Mutating a nanobody against variola virus dUTPase

The target is deoxyuridine 5'-triphosphate nucleotidohydrolase (dUTPase) from variola virus, an enzyme that hydrolyzes dUTP to dUMP.

Target sequence: MFNMNINSPVRFVKETNRAKSPTRQSPYAAGYDLYSAYDYTIPPGERQLIKTDISMSMPKFCYGRIAPRSGLSLKGIDIGGGVIDEDYRGNIGVILINNGKYTFNVNTGDRIAQLIYQRIYYPELKEVQSLDSTDRGDQGFGSTGLR

The binder is a 126-residue nanobody with this starting sequence: QVQLVESGGGLVQAGGSLRLSCAASGNIFSIFVMGWYRQTPGSQRELVATINSRFNGRAGNTNYVDSVKGRFTISGDNAKNTVYLQMSSLKPEDTAVYYCNLFSVPAYSGSGYDYWGQGTQVTVSS

Co-folded model of the target and the binder:
Amino acid sequence: MFNMNINSPVRFVKETNRAKSPTRQSPYAAGYDLYSAYDYTIPPGERQLIKTDISMSMPKFCYGRIAPRSGLSLKGIDIGGGVIDEDYRGNIGVILINNGKYTFNVNTGDRIAQLIYQRIYYPELKEVQSLDSTDRGDQGFGSTGLR
Amino acid sequence: QVQLVESGGGLVQAGGSLRLSCAASGNIFSIFVMGWYRQTPGSQRELVATINSRFNGRAGNTNYVDSVKGRFTISGDNAKNTVYLQMSSLKPEDTAVYYCNLFSVPAYSGSGYDYWGQGTQVTVSS
């Protein structure tokens, strides 16, 4: 069994005094809340880049995933993109997509997304002409059988 | 690479006006925020105003620090990738180096790129 001893805190910087520190609402919450540093108005059908004015040092062998909050998802507010690479040190931007029918307003200090730290490995890729057989083969949806 | 070229700074008496310009060139992603920040010696760089992309005949989202609301107006010309800061009713406390900023992300990422201009001095004499 491999025991991961990555107990060092994630370091973050407030780029401006408008930033609000990421927080986790409970000990087992999957993500840390991200907060808007500015005010925004997002008409229906549009998307908006929201600055958090937070930057951080991702843990080794992790990437950040910006994920939706369920309350906003119910209002039709979705996340665009959201991959924070391991070596990224810049301002974290959140793309909000308004798929609802009404203008959505974001105020400074609003919780707009959550950040989830996810383990990753970086395998080398080798191009081959065919793959080995498995019981599943190319049956199913997703990464298998799709080219 | 993105390059930002600022112009329009200078010396002006209190109550006067200046217009700053910032032209962006290079490979700019379609989703970005441009804006103006200012800094006095010994202080952190402070937001003045921002304007978001998608200015398509509509006013883009703008943000202003409270101390400039009603006096400064940020606007953009998306065809030229240029933003302007119209500064009116200038006060001595507006004296600072003004920096243009562009923050841009690829559509697939929350990892972005910050670009800064060289700064232009604005001096407001009493």

The site on the target combines strand residues, including Y40, E46 to L49, K51 and I95, with loops that carry E15 to R18, Y38, V83 to D85, Y88 and N91. Numbering runs sequentially along each chain and follows no antibody scheme. Every structure and outcome here is computed, and none is measured. Each mutant is made from the current lead, the best design so far, and compared with it.

1. F32Y/N52S changes CDR1 and CDR2. The starting nanobody cannot be placed reliably on the target, so neither old residue has contacts to describe. The pair is predicted to boost binding and becomes the current lead. A defined complex emerges, in which S52 hydrogen bonds to target Q48 and Y32 grazes target L49. The short serine may suit the space beside Q48, but the two mutations cannot be credited separately.

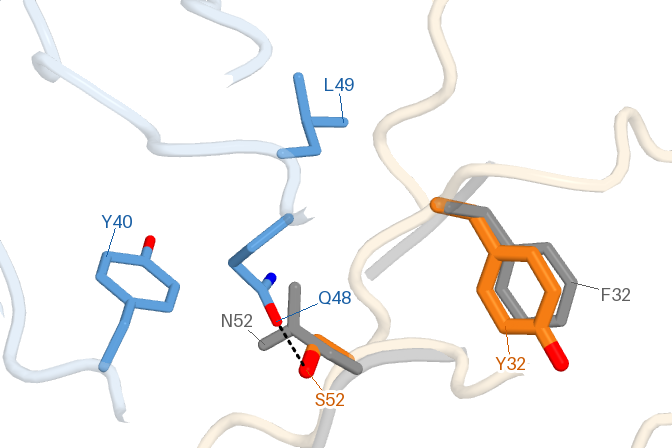
N52S and F32Y near target Y40, Q48 and L49, with old side chains gray, new ones orange and target residues blue. Here and below, any dashes link polar atoms that lie close in one sampled model; a bond that most other predictions lack is treated as absent in the text.

2. S52H replaces the CDR2 serine that hydrogen bonds to target Q48. It is expected to reduce affinity and is dropped. The binding mode becomes uncertain. Histidine can also form hydrogen bonds, but its ring is probably too bulky to do so from the same spot.

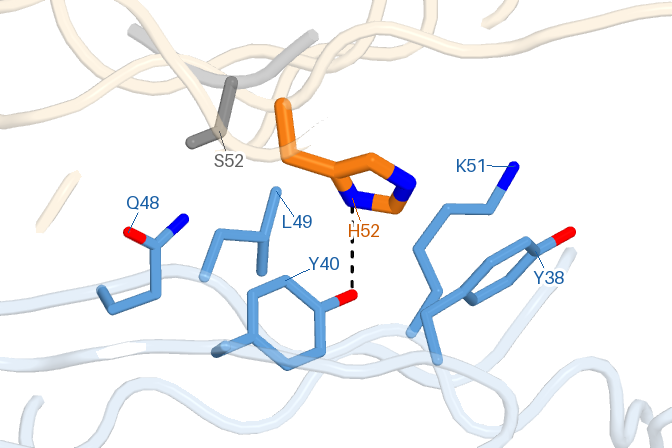
S52H with target Y38, Y40, Q48, L49 and K51.

3. Y32D/S109T alters two lightly engaged residues: Y32 in CDR1 brushes target L49, and S109 in CDR3 brushes target V83 and D85. The calculation strongly disfavors this mutant, and the lead stands. No dependable complex results. A carboxylate beside a leucine is a plausible liability, although the added methyl group at 109 could also contribute.

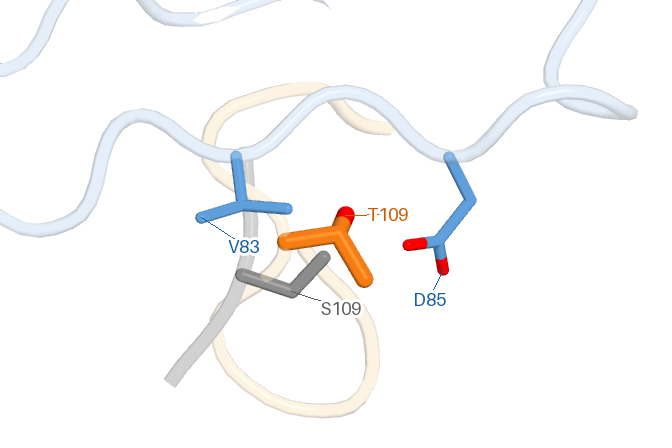
S109T with target V83 and D85.

4. V33I lengthens a CDR1 side chain that rests against target L49 and K51. Affinity is expected to be enhanced, and this mutant becomes the current lead. I33 keeps both partners and also reaches target Y40. In CDR3, V105 gains contact with target I95, and S111 hydrogen bonds to the backbone of target V83. The extra carbon likely fills out a patch formed by the tyrosine ring, the leucine and the aliphatic part of the lysine, which may help seat CDR3.

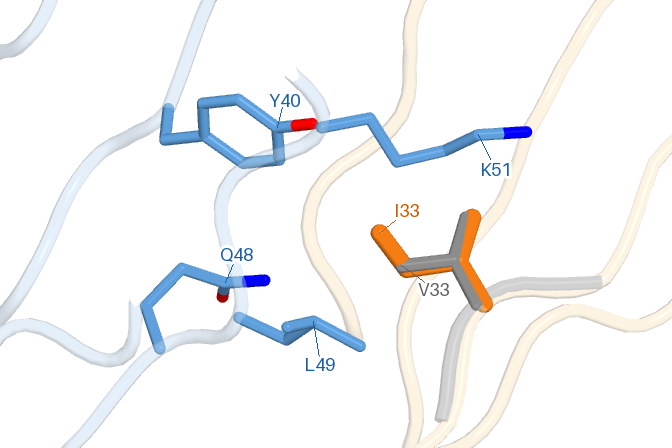
V33I with target Y40, Q48, L49 and K51.

5. I33S/V105L changes I33, which lies against target Y40, L49 and K51, and V105 in CDR3, which lies against target L49 and I95. The combination is predicted to diminish binding sharply and is set aside. The model no longer settles on an arrangement. Serine probably leaves the nonpolar patch uncovered, while leucine may fit poorly where valine sat; their effects are not separated.

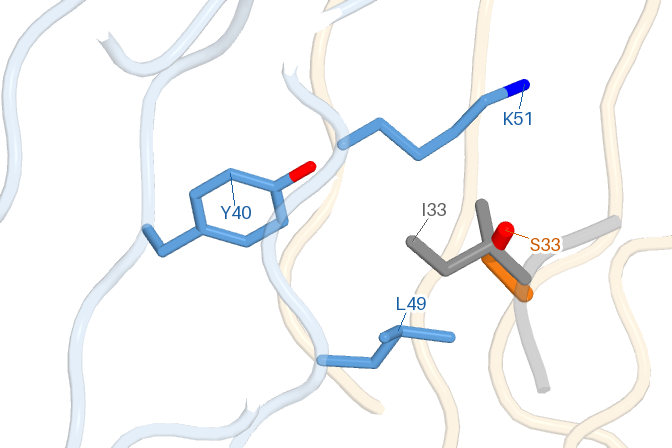
I33S, laid onto the earlier design's pose, with target Y40, L49 and K51.

6. I33Y/S109D again replaces the isoleucine on the Y40, L49 and K51 patch of the target, along with S109, which in this lead hydrogen bonds to the backbone of target V83. A large reduction in affinity is expected, so neither mutation is kept. The nanobody's position is unresolved. Tyrosine may overfill the patch, and aspartate may be repelled by nearby target D85.

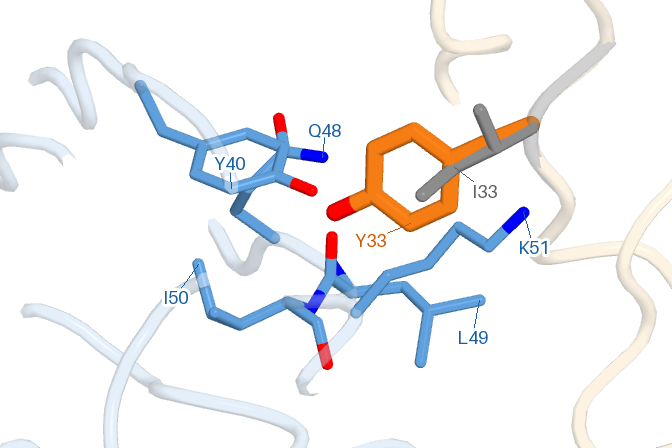
I33Y, laid onto the earlier design's pose, with target Y40, Q48, L49, I50 and K51.

7. S52P/F103N replaces the serine bonded to target Q48 and a CDR3 phenylalanine that contacts target L49, K51, N91 and G93. It is predicted to be highly deleterious and is discarded. No trustworthy complex remains. Proline lacks the hydroxyl and constrains the backbone, while asparagine puts a polar amide where a hydrophobic group sat. Either could account for the result.

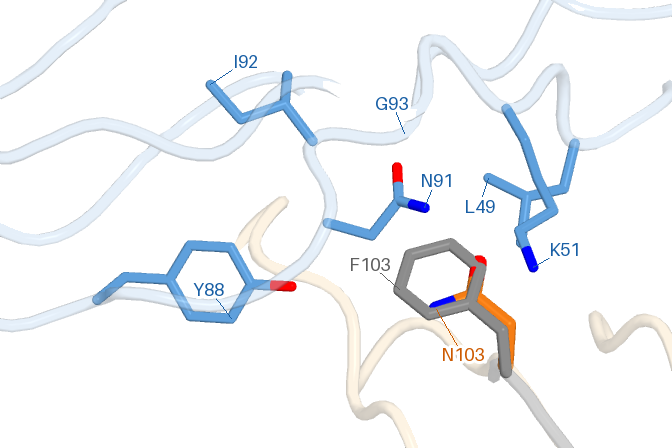
F103N with target L49, K51, Y88, N91, I92 and G93.

8. F55L changes a CDR2 ring that only skims target E46 and R47. The mutation is predicted to be neutral, and the lead keeps F55. Leucine settles against target R47, presumably along the nonpolar part of its side chain. An aromatic ring appears unnecessary here.

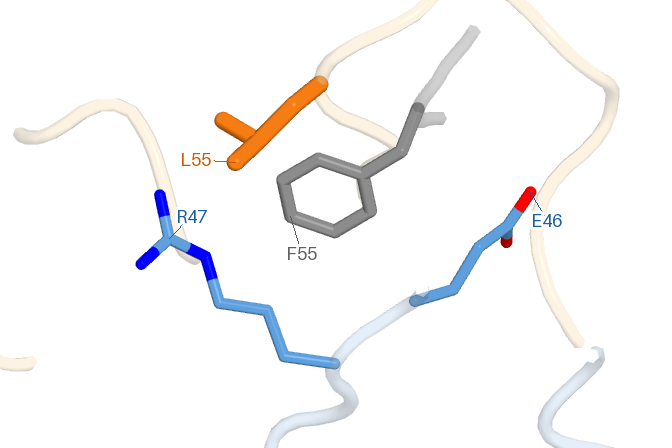
F55L with target E46 and R47.

9. F55Y/S111L pairs another replacement of that ring with one in CDR3, where S111 hydrogen bonds to the backbone of target V83 and D85 and leans on target Y88. Predicted binding is essentially unchanged, and the mutant is not adopted. Y55 lies against target R47, while L111 loses the hydrogen bonds and retains only a faint contact with target Y88. Those bonds may contribute less than their appearance suggests, unless Y55 offsets their loss.

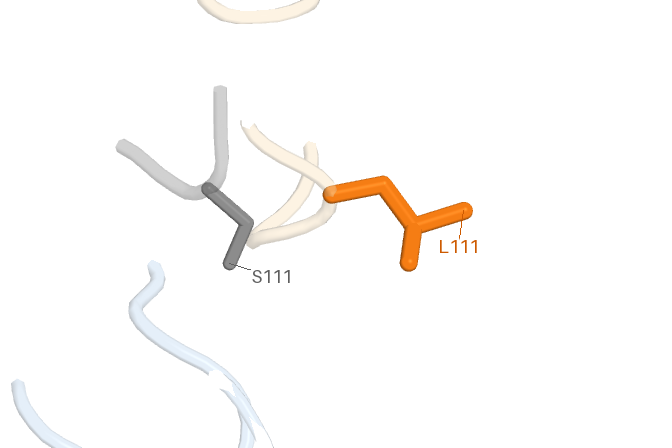
S111L, with the old binder laid onto the new pose and no target residue close enough to be drawn.

10. T50V exchanges a hydroxyl for a methyl group at a CDR2 residue in marginal contact with target Y38. It is strongly disfavored by the calculation and is not carried forward. V50 actually makes fuller contact with target Y38, so the contacts do not explain the result. The threonine hydroxyl may support the nanobody's own structure.

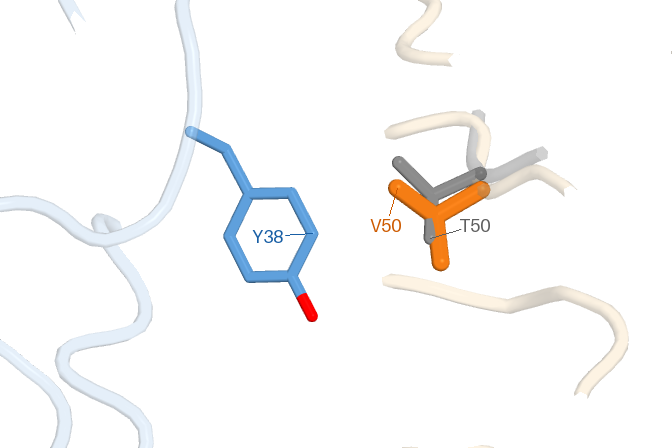
T50V with target Y38.

11. Y108F/S109K changes neighbors in CDR3: Y108 lightly touches target G81 and G82, and S109 hydrogen bonds to the backbone of target V83. The calculation is indifferent to the pair, and the lead stays. Neither new residue holds a consistent contact with the target, and S111 also loses a hydrogen bond to the V83 backbone. This part of the loop seems able to loosen at little cost.

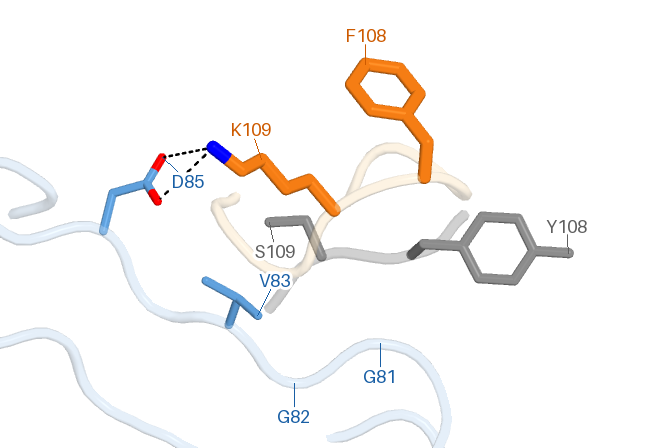
S109K and Y108F with target G81, G82, V83 and D85.

12. F103L trims the CDR3 residue lying against target L49, K51, N91 and G93. The change is predicted to be beneficial and becomes the current lead. L103 gives up G93 but keeps the other partners, and binder D114 now contacts target G90 and hydrogen bonds to the backbone of target N91. Leucine probably preserves the hydrophobic cover while letting CDR3 approach this target loop more closely.

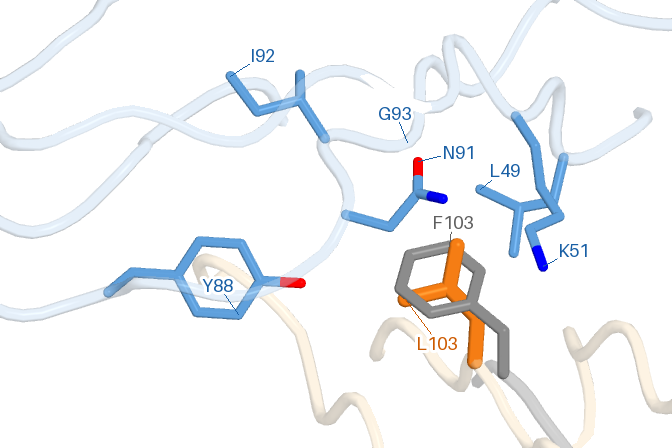
F103L with target L49, K51, Y88, N91, I92 and G93.

13. Y32D, now on its own, replaces the CDR1 tyrosine that grazes target L49. It is predicted to diminish binding greatly and is rejected. The complex becomes ill defined, which suggests that Y32D could have sufficed for the result in mutant 3. So light a contact does not explain the size of the effect. The ring may shape CDR1 next to I33, or a charge may be unwelcome near the nonpolar patch.

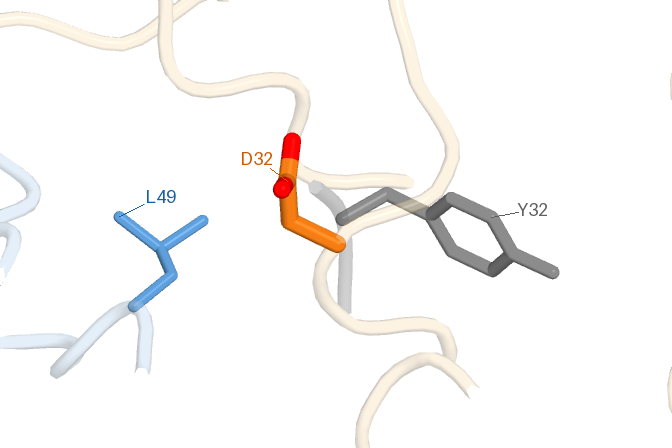
Y32D, laid onto the earlier design's pose, with target L49.

14. S52R/S111K replaces S52, now only just in touch with target Q48, and S111, which hydrogen bonds to target V83 and D85 and sits against target Y88. Affinity is expected to fall steeply, and the lead is retained. No reliable binding mode is found. Arginine may crowd position 52, as histidine seemed to. Lysine could also interfere, although mutant 9 suggests that losing the serine at 111 need not be costly in itself.

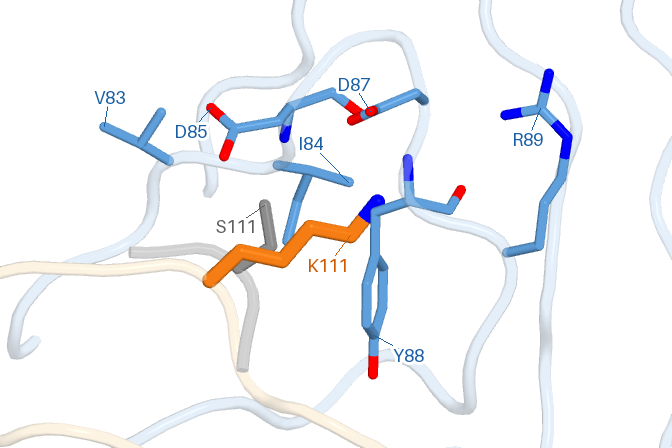
S111K, laid onto the earlier design's pose, with target V83, I84, D85, D87, Y88 and R89.

15. Y32I/F55R changes the tyrosine at the edge of target L49 and the phenylalanine, which in this lead rests on target E46 and R47. The calculation heavily disfavors the pair, and it is dropped. The nanobody has no clear placement. Isoleucine may fail to replace a structural ring at 32, or R55 may be repelled by target R47 despite the neighboring E46.

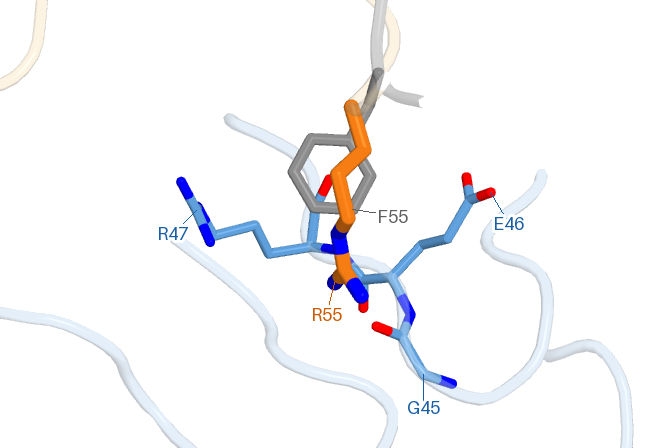
F55R, laid onto the earlier design's pose, with target G45, E46 and R47.

16. S111D/D114N moves a negative charge within CDR3. S111 engages target V83, D85 and Y88, while D114 touches target G90 and bonds to the backbone of target N91. The mutant is predicted to be severely deleterious and is not kept. Its contacts cannot be assigned with confidence. D111 would face the like charge of target D85, and N114 may be a poorer partner for the backbone; either or both may be responsible.

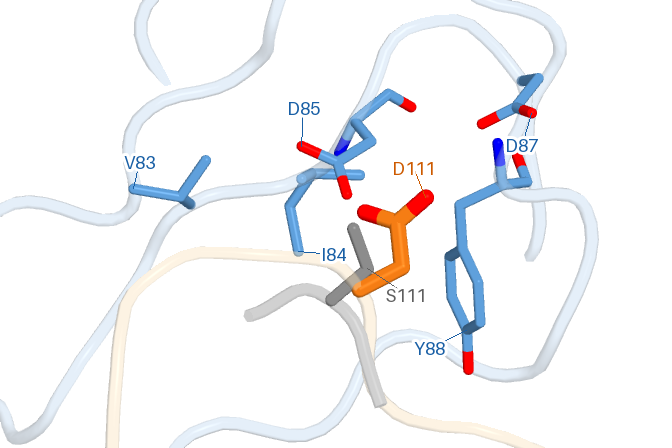
S111D, laid onto the earlier design's pose, with target V83, I84, D85, D87 and Y88.

17. I33T puts a smaller, polar residue in place of the isoleucine covering target Y40, L49 and K51. It is expected to reduce affinity, so I33 stays. T33 retains only K51, and a new hydrogen bond from framework Q44 to the backbone of target E15 evidently does not compensate. The likely cost is lost hydrophobic contact, consistent with the gain from valine to isoleucine.

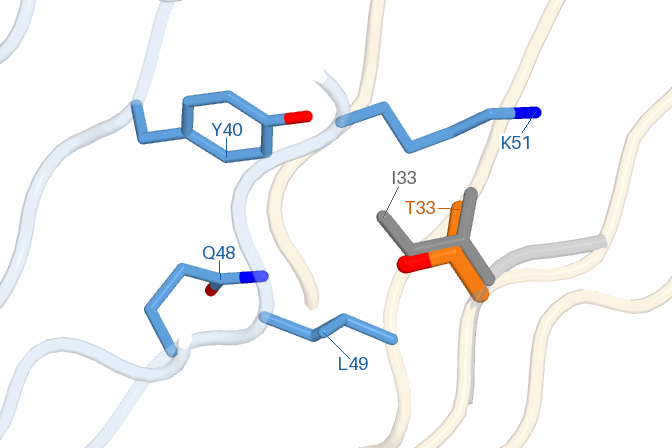
I33T with target Y40, Q48, L49 and K51.

The best design overall is mutant 12, carrying F32Y/V33I/N52S/F103L. It is predicted to bind far better than the start, with moderate confidence in the modelled interface.

Final sequence: QVQLVESGGGLVQAGGSLRLSCAASGNIFSIYIMGWYRQTPGSQRELVATISSRFNGRAGNTNYVDSVKGRFTISGDNAKNTVYLQMSSLKPEDTAVYYCNLLSVPAYSGSGYDYWGQGTQVTVSS

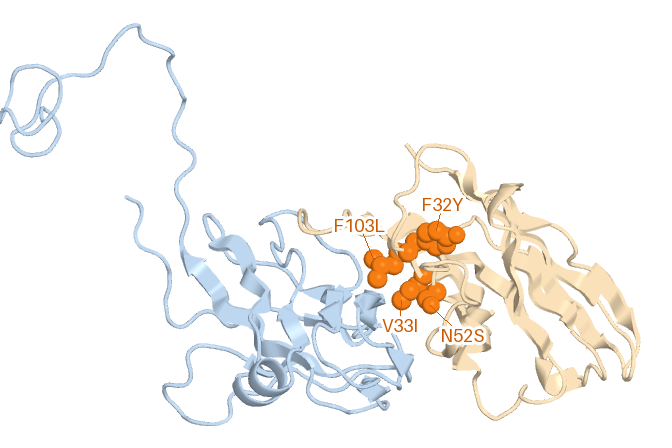
The whole final complex, with the target pale blue, the binder pale orange and side chains that differ from the start as orange spheres.

The predictions favor a binder that covers target L49 and its neighbors Y40, K51 and I95 with medium-sized aliphatic side chains. Isoleucine at 33 and leucine at 103 have the most direct support, with I31 and V105 completing the cover. Polar contacts surround this core: binder Y37 and N101 bond to target K51, N61 to Q48, N63 to the D39 backbone and Q44 to the K14 backbone, while R58 forms a salt bridge with E46. Binder L47 rests on target R18 and Y38. None of these surrounding residues is mutated, so their importance is untested.

The calculations also favor keeping tyrosine at 32, threonine at 50 and a small serine at 52, even though their contacts are slight. Position 55 accepts phenylalanine, leucine or tyrosine beside target R47. CDR3 reaches the target's V83 to N91 stretch through S111 and D114, although positions 108, 109 and 111 tolerate some substitutions. The clearest things to avoid are a charge like aspartate at 32, a smaller polar residue at 33, valine at 50 and bulk at 52. On evidence from double mutants only, the predictions also argue against tyrosine at 33, a polar residue at 103 and acidic side chains near target D85.